A surface that mixes greasy helices with polar loops sets a binder two chemical tasks: to cover aromatic and aliphatic side chains closely, and to supply hydrogen bonds to the backbone groups it takes away from water. The target here, a bacterial TIGR00725 family protein, presented such a site. All structures and effects on binding described below came from a computational prediction, and none from an experiment.

The target sequence: MHNKIYIGVIGANHCSKQVAKLAYEVGQEIAKTGAILVCGGLGGVMEAACQGAKEQGGTTIGIIPGVKKEEANPYVDFPIVTGLGYARNILVVKNSQAVIALPGKYGTLSEIAFCLNFKIPLISLSNWKIKGMLKAKTPVAAVKLALKKIK

The starting design, a 77-residue helical minibinder: QRYNKEMLENMSDDELFEAVLRFAKKMTALVLSGGGRDEIYDLAFNNDDAAVFLYLQAENGEDDEEAEELFKELLEQ

Predicted complex (target, then binder):
Amino acid sequence: MHNKIYIGVIGANHCSKQVAKLAYEVGQEIAKTGAILVCGGLGGVMEAACQGAKEQGGTTIGIIPGVKKEEANPYVDFPIVTGLGYARNILVVKNSQAVIALPGKYGTLSEIAFCLNFKIPLISLSNWKIKGMLKAKTPVAAVKLALKKIK
Amino acid sequence: QRYNKEMLENMSDDELFEAVLRFAKKMTALVLSGGGRDEIYDLAFNNDDAAVFLYLQAENGEDDEEAEELFKELLEQ
Repeated sequence: MHNKIYIGVIGANHCSKQVAKLAYEVGQEIAKTGAILVCGGLGGVMEAACQGAKEQGGTTIGIIPGVKKEEANPYVDFPIVTGLGYARNILVVKNSQAVIALPGKYGTLSEIAFCLNFKIPLISLSNWKIKGMLKAKTPVAAVKLALKKIK
Repeated sequence: QRYNKEMLENMSDDELFEAVLRFAKKMTALVLSGGGRDEIYDLAFNNDDAAVFLYLQAENGEDDEEAEELFKELLEQ
């Protein structure tokens, strides 16, 4: 039971169809490995990734910034309320053995800071170039790299 | 307050990252020590780097409603 791998997914609550497709595929690939998907549990990237994971029979955990479980997207199996608001992603990162970030306007600067604080691998699917993050070009590559860096 | 929106839009990647890292360290320590919503909210008003962190959260669209509202509140100081 405690040997399950937790892979975090971080990205925008609103995203383009192209980014949503990438997130969906990341969710599928996480589920195919038997890892548990952890995310913020809301819309956009988070919802698309959860949907992809559920399509492949995976398990999804949504760590919610508010206090109502009903805020979670419909593809979250286990909504967890926190009330931490803008600080919620600390818990997403802390409960992940690796984190995959989807493309965004400023990439993943906040997530890089949290991952550095916790020494958790961050894999980015964006072209953003910040020291300390690992890059992948595809969802399959991102999940394989995440598993490779987990120790 | 130290930052306005124009300043944030013109910051280099290194400047943004340094500010975010400073604030993220304080926020992480607070949460892990058992700080709740009130303490996390107060942290934003007591740290100039919060404006950078919240700006990036809003621009990435992660928790944009709360982050955007708090960011606007900080700019009004």

Binder helix 2 lay across target L109, A113, F114 and F118. Helix 4 met target K105 and Y106, while helices 2 through 5 gathered around target Y86. Each round edited the best binder so far, the incumbent, and was judged against it.

Round 1, K25L/E59Y, was predicted to be severely damaging. Binder K25 in helix 2 had only grazed target N117, but E59 in helix 4 had formed a salt bridge with target K105 and rested against Y106. The variant had no reliable placement on the target. Losing the charge pair was a plausible cause, though the two edits were never separated.

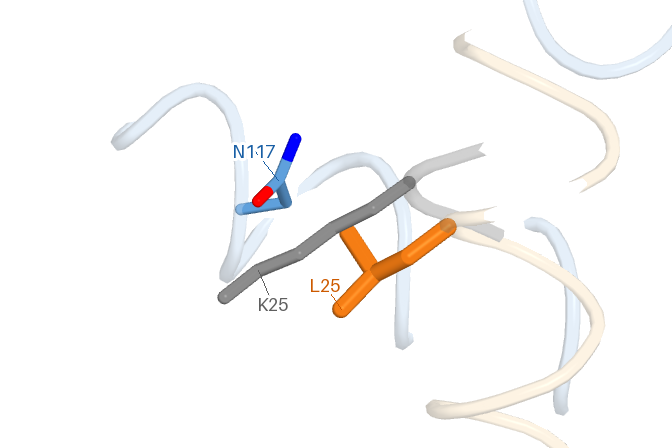
K25L beside target N117, with the old side chain in gray, the new one in orange and the target in blue. Here and below, any dashes link polar atoms that lie close in one sampled model; the text goes by what most predictions agree on, which may be fewer bonds.

In round 2, R37M was predicted to impair binding. This helix 3 arginine had just brushed target G83, and with methionine the model settled on no dependable complex. Arginine can donate hydrogen bonds to a loop's backbone where a methionine side chain cannot, but so faint a contact explained little.

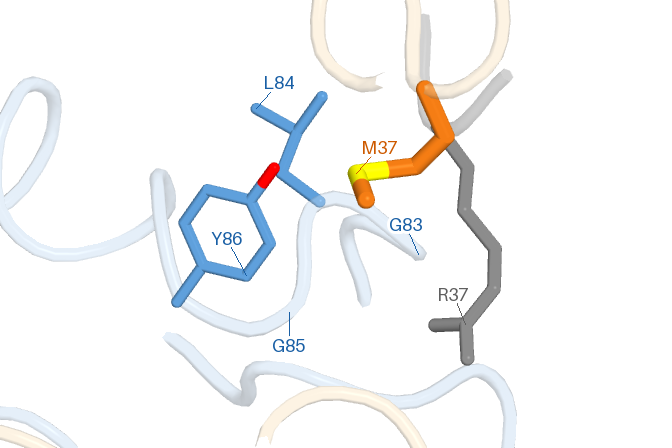
R37M with target G83, L84, G85 and Y86.

A24L, in round 3, was predicted to be harmful. The alanine in helix 2 had sat against target F114, and the leucine variant could not be placed with confidence. The helices probably approached too closely here to admit a larger side chain.

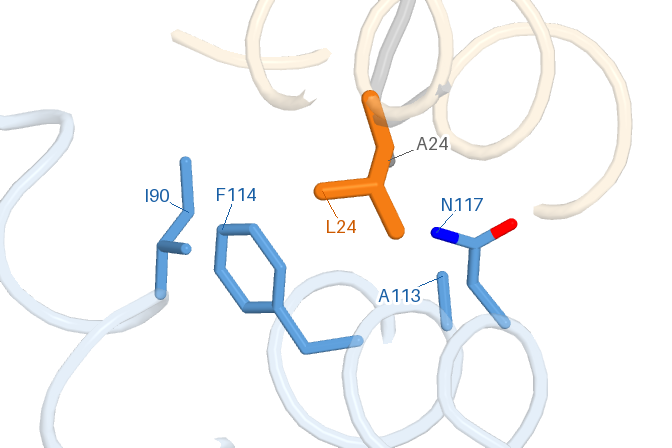
A24L with target I90, A113, F114 and N117.

Round 4 tried L21V, which was predicted to be tolerated but did not displace the incumbent. Leucine in helix 2 had pressed on target A113, which the shorter valine scarcely reached. That contact apparently contributed little.

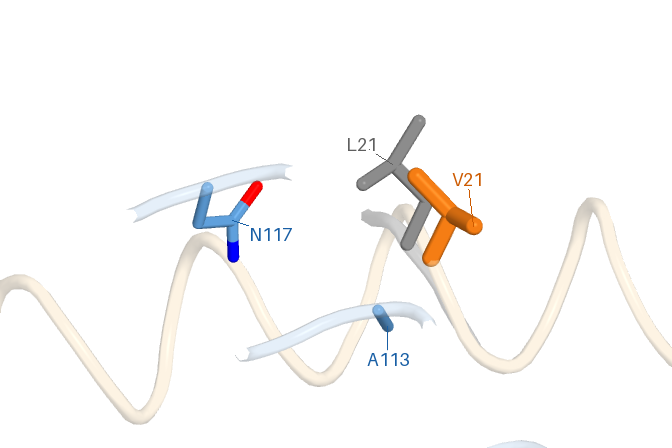
L21V near target A113 and N117.

Round 5 brought L56V, predicted to improve binding greatly, and the variant became the incumbent. Valine in helix 4 kept leucine's contacts with target Y106 and L109, and binder V20 now reached target L109 as well. The more compact side chain may have let helices 2 and 4 settle together around this hydrophobic patch.

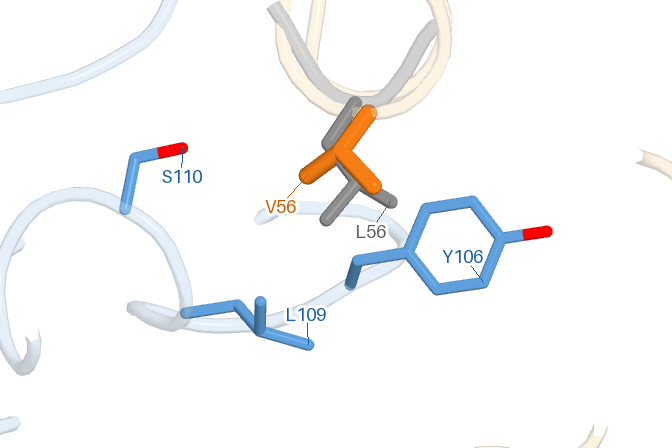
L56V with target Y106, L109 and S110.

In round 6, L70Y was predicted to be very harmful. Leucine in helix 5 had leaned on target Y86, whereas the tyrosine variant gave no trustworthy complex. With several binder helices already converging there, a rigid ring may not have fitted.

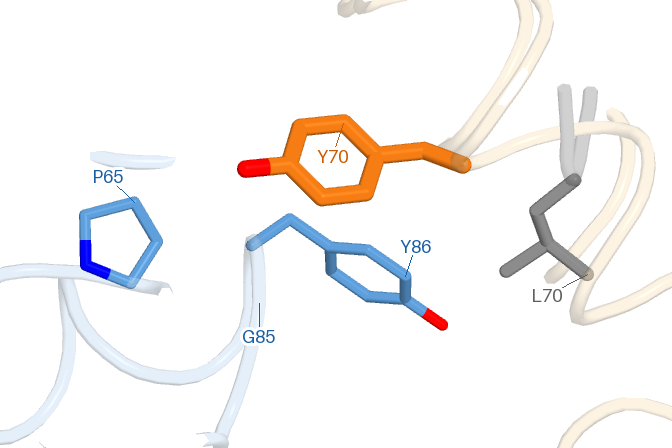
L70Y with target P65, G85 and Y86.

A24K, the edit of round 7, was predicted to impair binding severely. Alanine's fit against target F114 again gave way to an uncertain placement. Leucine and lysine both add bulk, suggesting a shared problem of space, and burying a charge could account for lysine's larger penalty.

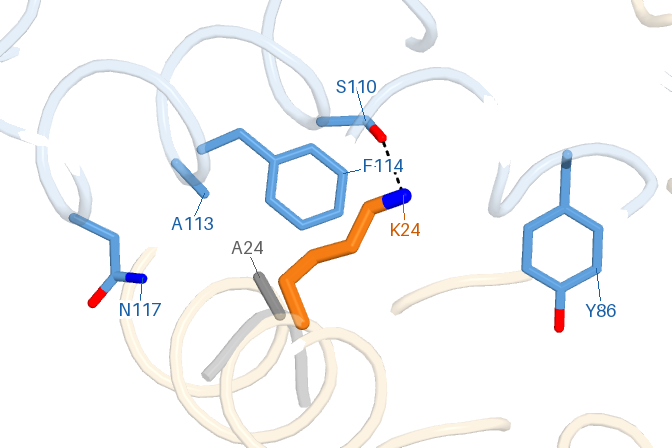
A24K amid target Y86, S110, A113, F114 and N117.

Round 8, E66R, was predicted to be highly damaging. This helix 5 glutamate had touched target G85 and Y86 in the starting design, but it had no persistent target contact in the incumbent, and neither did arginine. The contacts therefore did not explain the cost of reversing the charge.

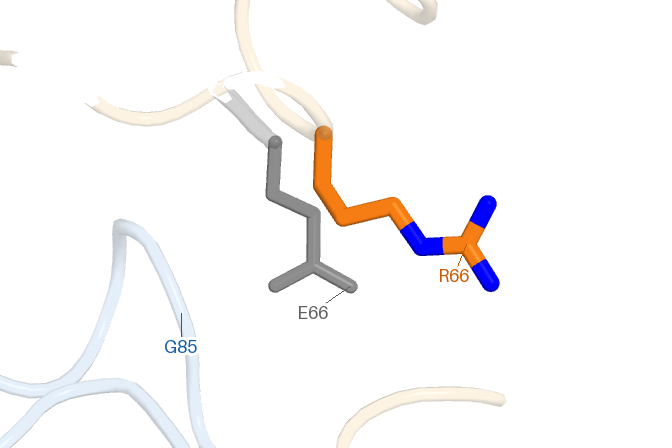
E66R near target G85.

In round 9, F53I was predicted to be strongly harmful. From helix 4, the phenylalanine had spanned target Y86, S110 and F114, and without it no convincing complex emerged. Isoleucine is also hydrophobic, so the ring's reach and flat shape were probably what suited the two target aromatics.

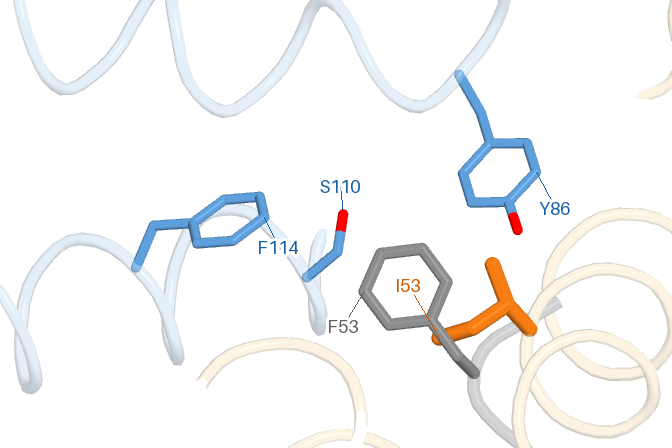
F53I with target Y86, S110 and F114.

D13I, in round 10, was predicted to be advantageous and was carried forward. Aspartate in helix 2 had lain against target W128; isoleucine met target L109 instead, while binder V20 lost its contact with that leucine. Replacing a carboxylate with a hydrocarbon probably made this nonpolar surface less costly to cover.

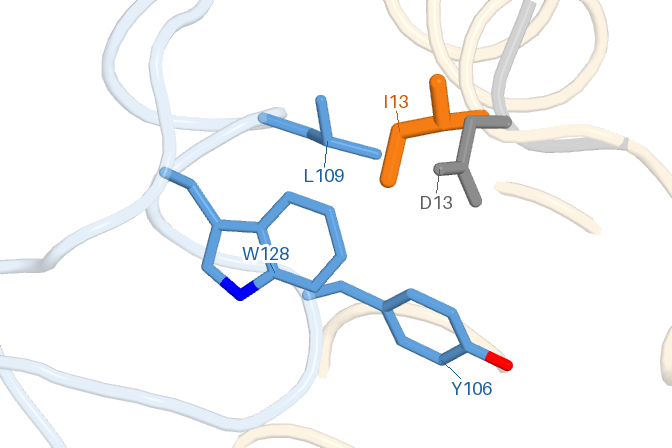
D13I with target Y106, L109 and W128.

Round 11 combined V31Y/D48P, which was predicted to be helpful and gave the next incumbent. Valine in helix 2 had touched only target I90, but tyrosine extended across I90, L91, K94 and F118. Binder T28 and the backbone of A24 gained hydrogen bonds to target N117, and binder V20 regained target L109. Binder E62 no longer sat near the like charge of target E111, although binder F23 lost contact with target Y86. Position 48 in binder helix 4 made no lasting target contact as aspartate or proline. Tyrosine's wider coverage was an appealing explanation, but proline could have altered the binder's shape, so the credit belonged to the pair.

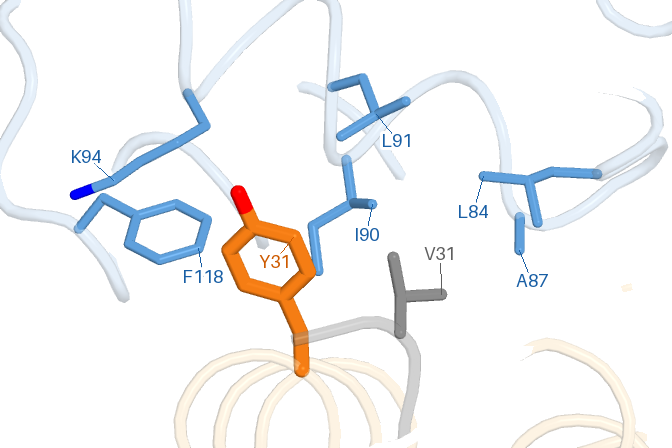
V31Y with target L84, A87, I90, L91, K94 and F118.

In round 12, Y55F was predicted to be harmless, and the incumbent stayed. The helix 4 tyrosine had lain against target Y106 and hydrogen-bonded to it. Phenylalanine kept no consistent contact, and binder Q57 stopped leaning on target Y86. These interactions seemed dispensable, a reminder that a modelled hydrogen bond need not add much.

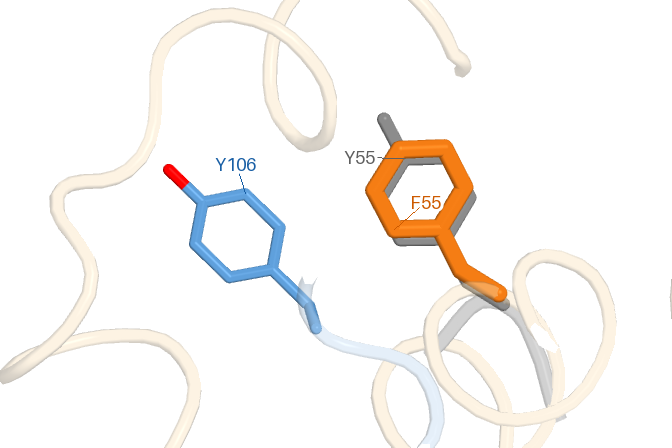
Y55F beside target Y106.

Y41N, in round 13, was predicted to be tolerated and was not retained. In helix 3, a ring resting on target Y86 became an amide hydrogen-bonded to it. Binder I40 lost its backbone hydrogen bond to the same residue, and binder Y31 lost target K94 and F118. The new polar contact may have offset those losses.

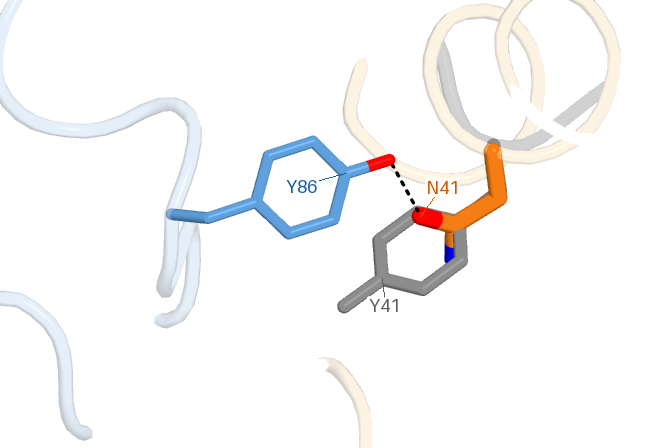
Y41N beside target Y86.

Round 14, G61K, was predicted to impair binding sharply. The backbone of this loop glycine had hydrogen-bonded to target N13 and H14, which lysine only skimmed. Binder N60 lost its backbone pairing with target N13, binder Q57 its bond to target S110, and binder V56 its contact with target G107, though binder F23 regained target Y86. Glycine permits backbone angles that other residues resist, so lysine probably reshaped the loop and disturbed the adjoining helix.

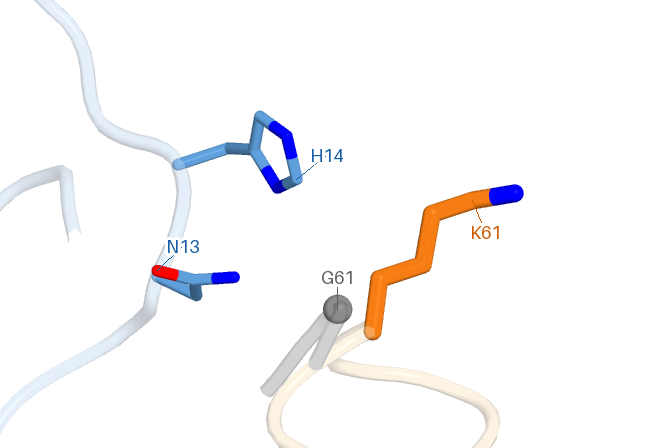
G61K with target N13 and H14.

In round 15, F17L/E18K was predicted to be damaging. Phenylalanine in helix 2 had nestled among target L109, I112, A113, L116 and I130, whereas leucine made only glancing contact with L109 and I130. Binder position 18 had no regular target partner before or after. Binder I13 gained target Y106, but binder V56 and Q57 lost target G107 and S110, respectively. An underfilled hydrophobic patch was the likelier cause, although neither edit was tested alone.

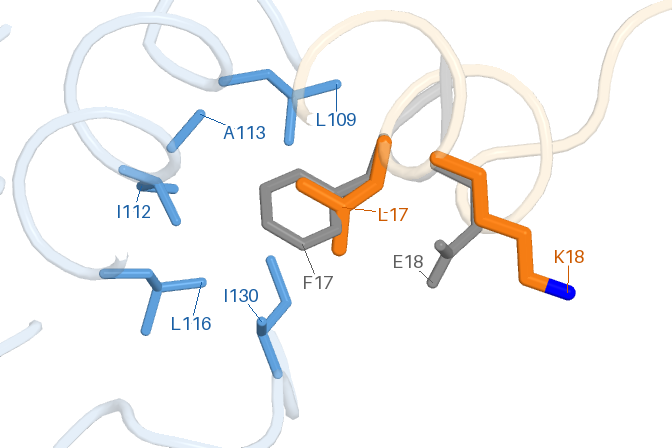
F17L/E18K with target L109, I112, A113, L116 and I130.

D64Y, in round 16, was predicted to be very damaging. The loop aspartate had hydrogen-bonded to the backbone of target Y86. Tyrosine instead lay against target P65 and G85, and binder Q57 lost its bond to target S110. The added nonpolar contact was apparently a poor trade for those hydrogen bonds.

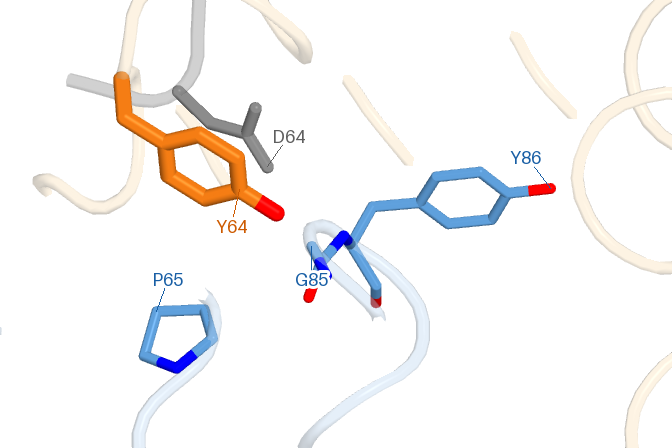
D64Y with target P65, G85 and Y86.

The best design overall carried D13I/V31Y/D48P/L56V. It was predicted to bind far better than the starting design, and its interface was modelled with confidence.

Its sequence: QRYNKEMLENMSIDELFEAVLRFAKKMTALYLSGGGRDEIYDLAFNNPDAAVFLYVQAENGEDDEEAEELFKELLEQ

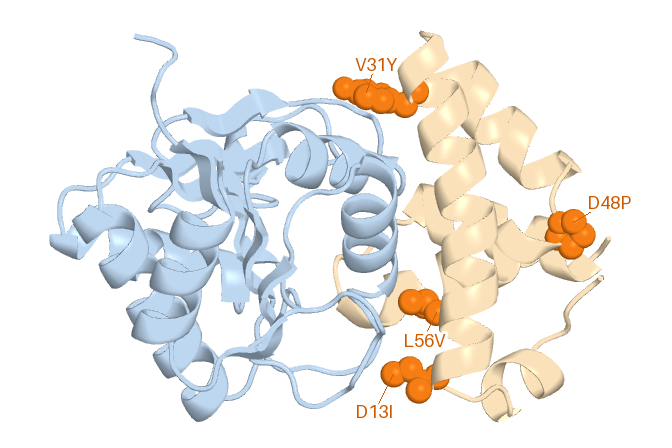
The whole final complex, with the target in pale blue, the binder in pale orange and the side chains changed by D13I/V31Y/D48P/L56V as orange spheres.

On the target's helices, the predictions favored hydrophobic side chains sized to each spot. That meant aromatic rings at binder F53, against target Y86 and F114, and probably at binder F17, among target L109, I112 and L116. It also meant a small alanine at binder position 24, valine over leucine at 56, and isoleucine over aspartate at 13, which lay on target W128 in the final model. Binder Y31, covering target I90 through K94 and F118, was favored in company with binder P48. Binder positions 21, 41 and 55 each accepted the one substitution tried.

Along the target's loops, the predictions favored keeping glycine and polar partners: binder G61 at target N13 and H14, binder D64 at the backbone of target Y86, binder R37, which finally hydrogen-bonded to the backbone of target G83, and probably binder E59 opposite target K105. In the binder, they argued against added bulk at 24, 61 or 70, swapping the ring at 53 for a shorter aliphatic group, reversing the charge at 66, and replacing the loops' charged partners with greasier side chains.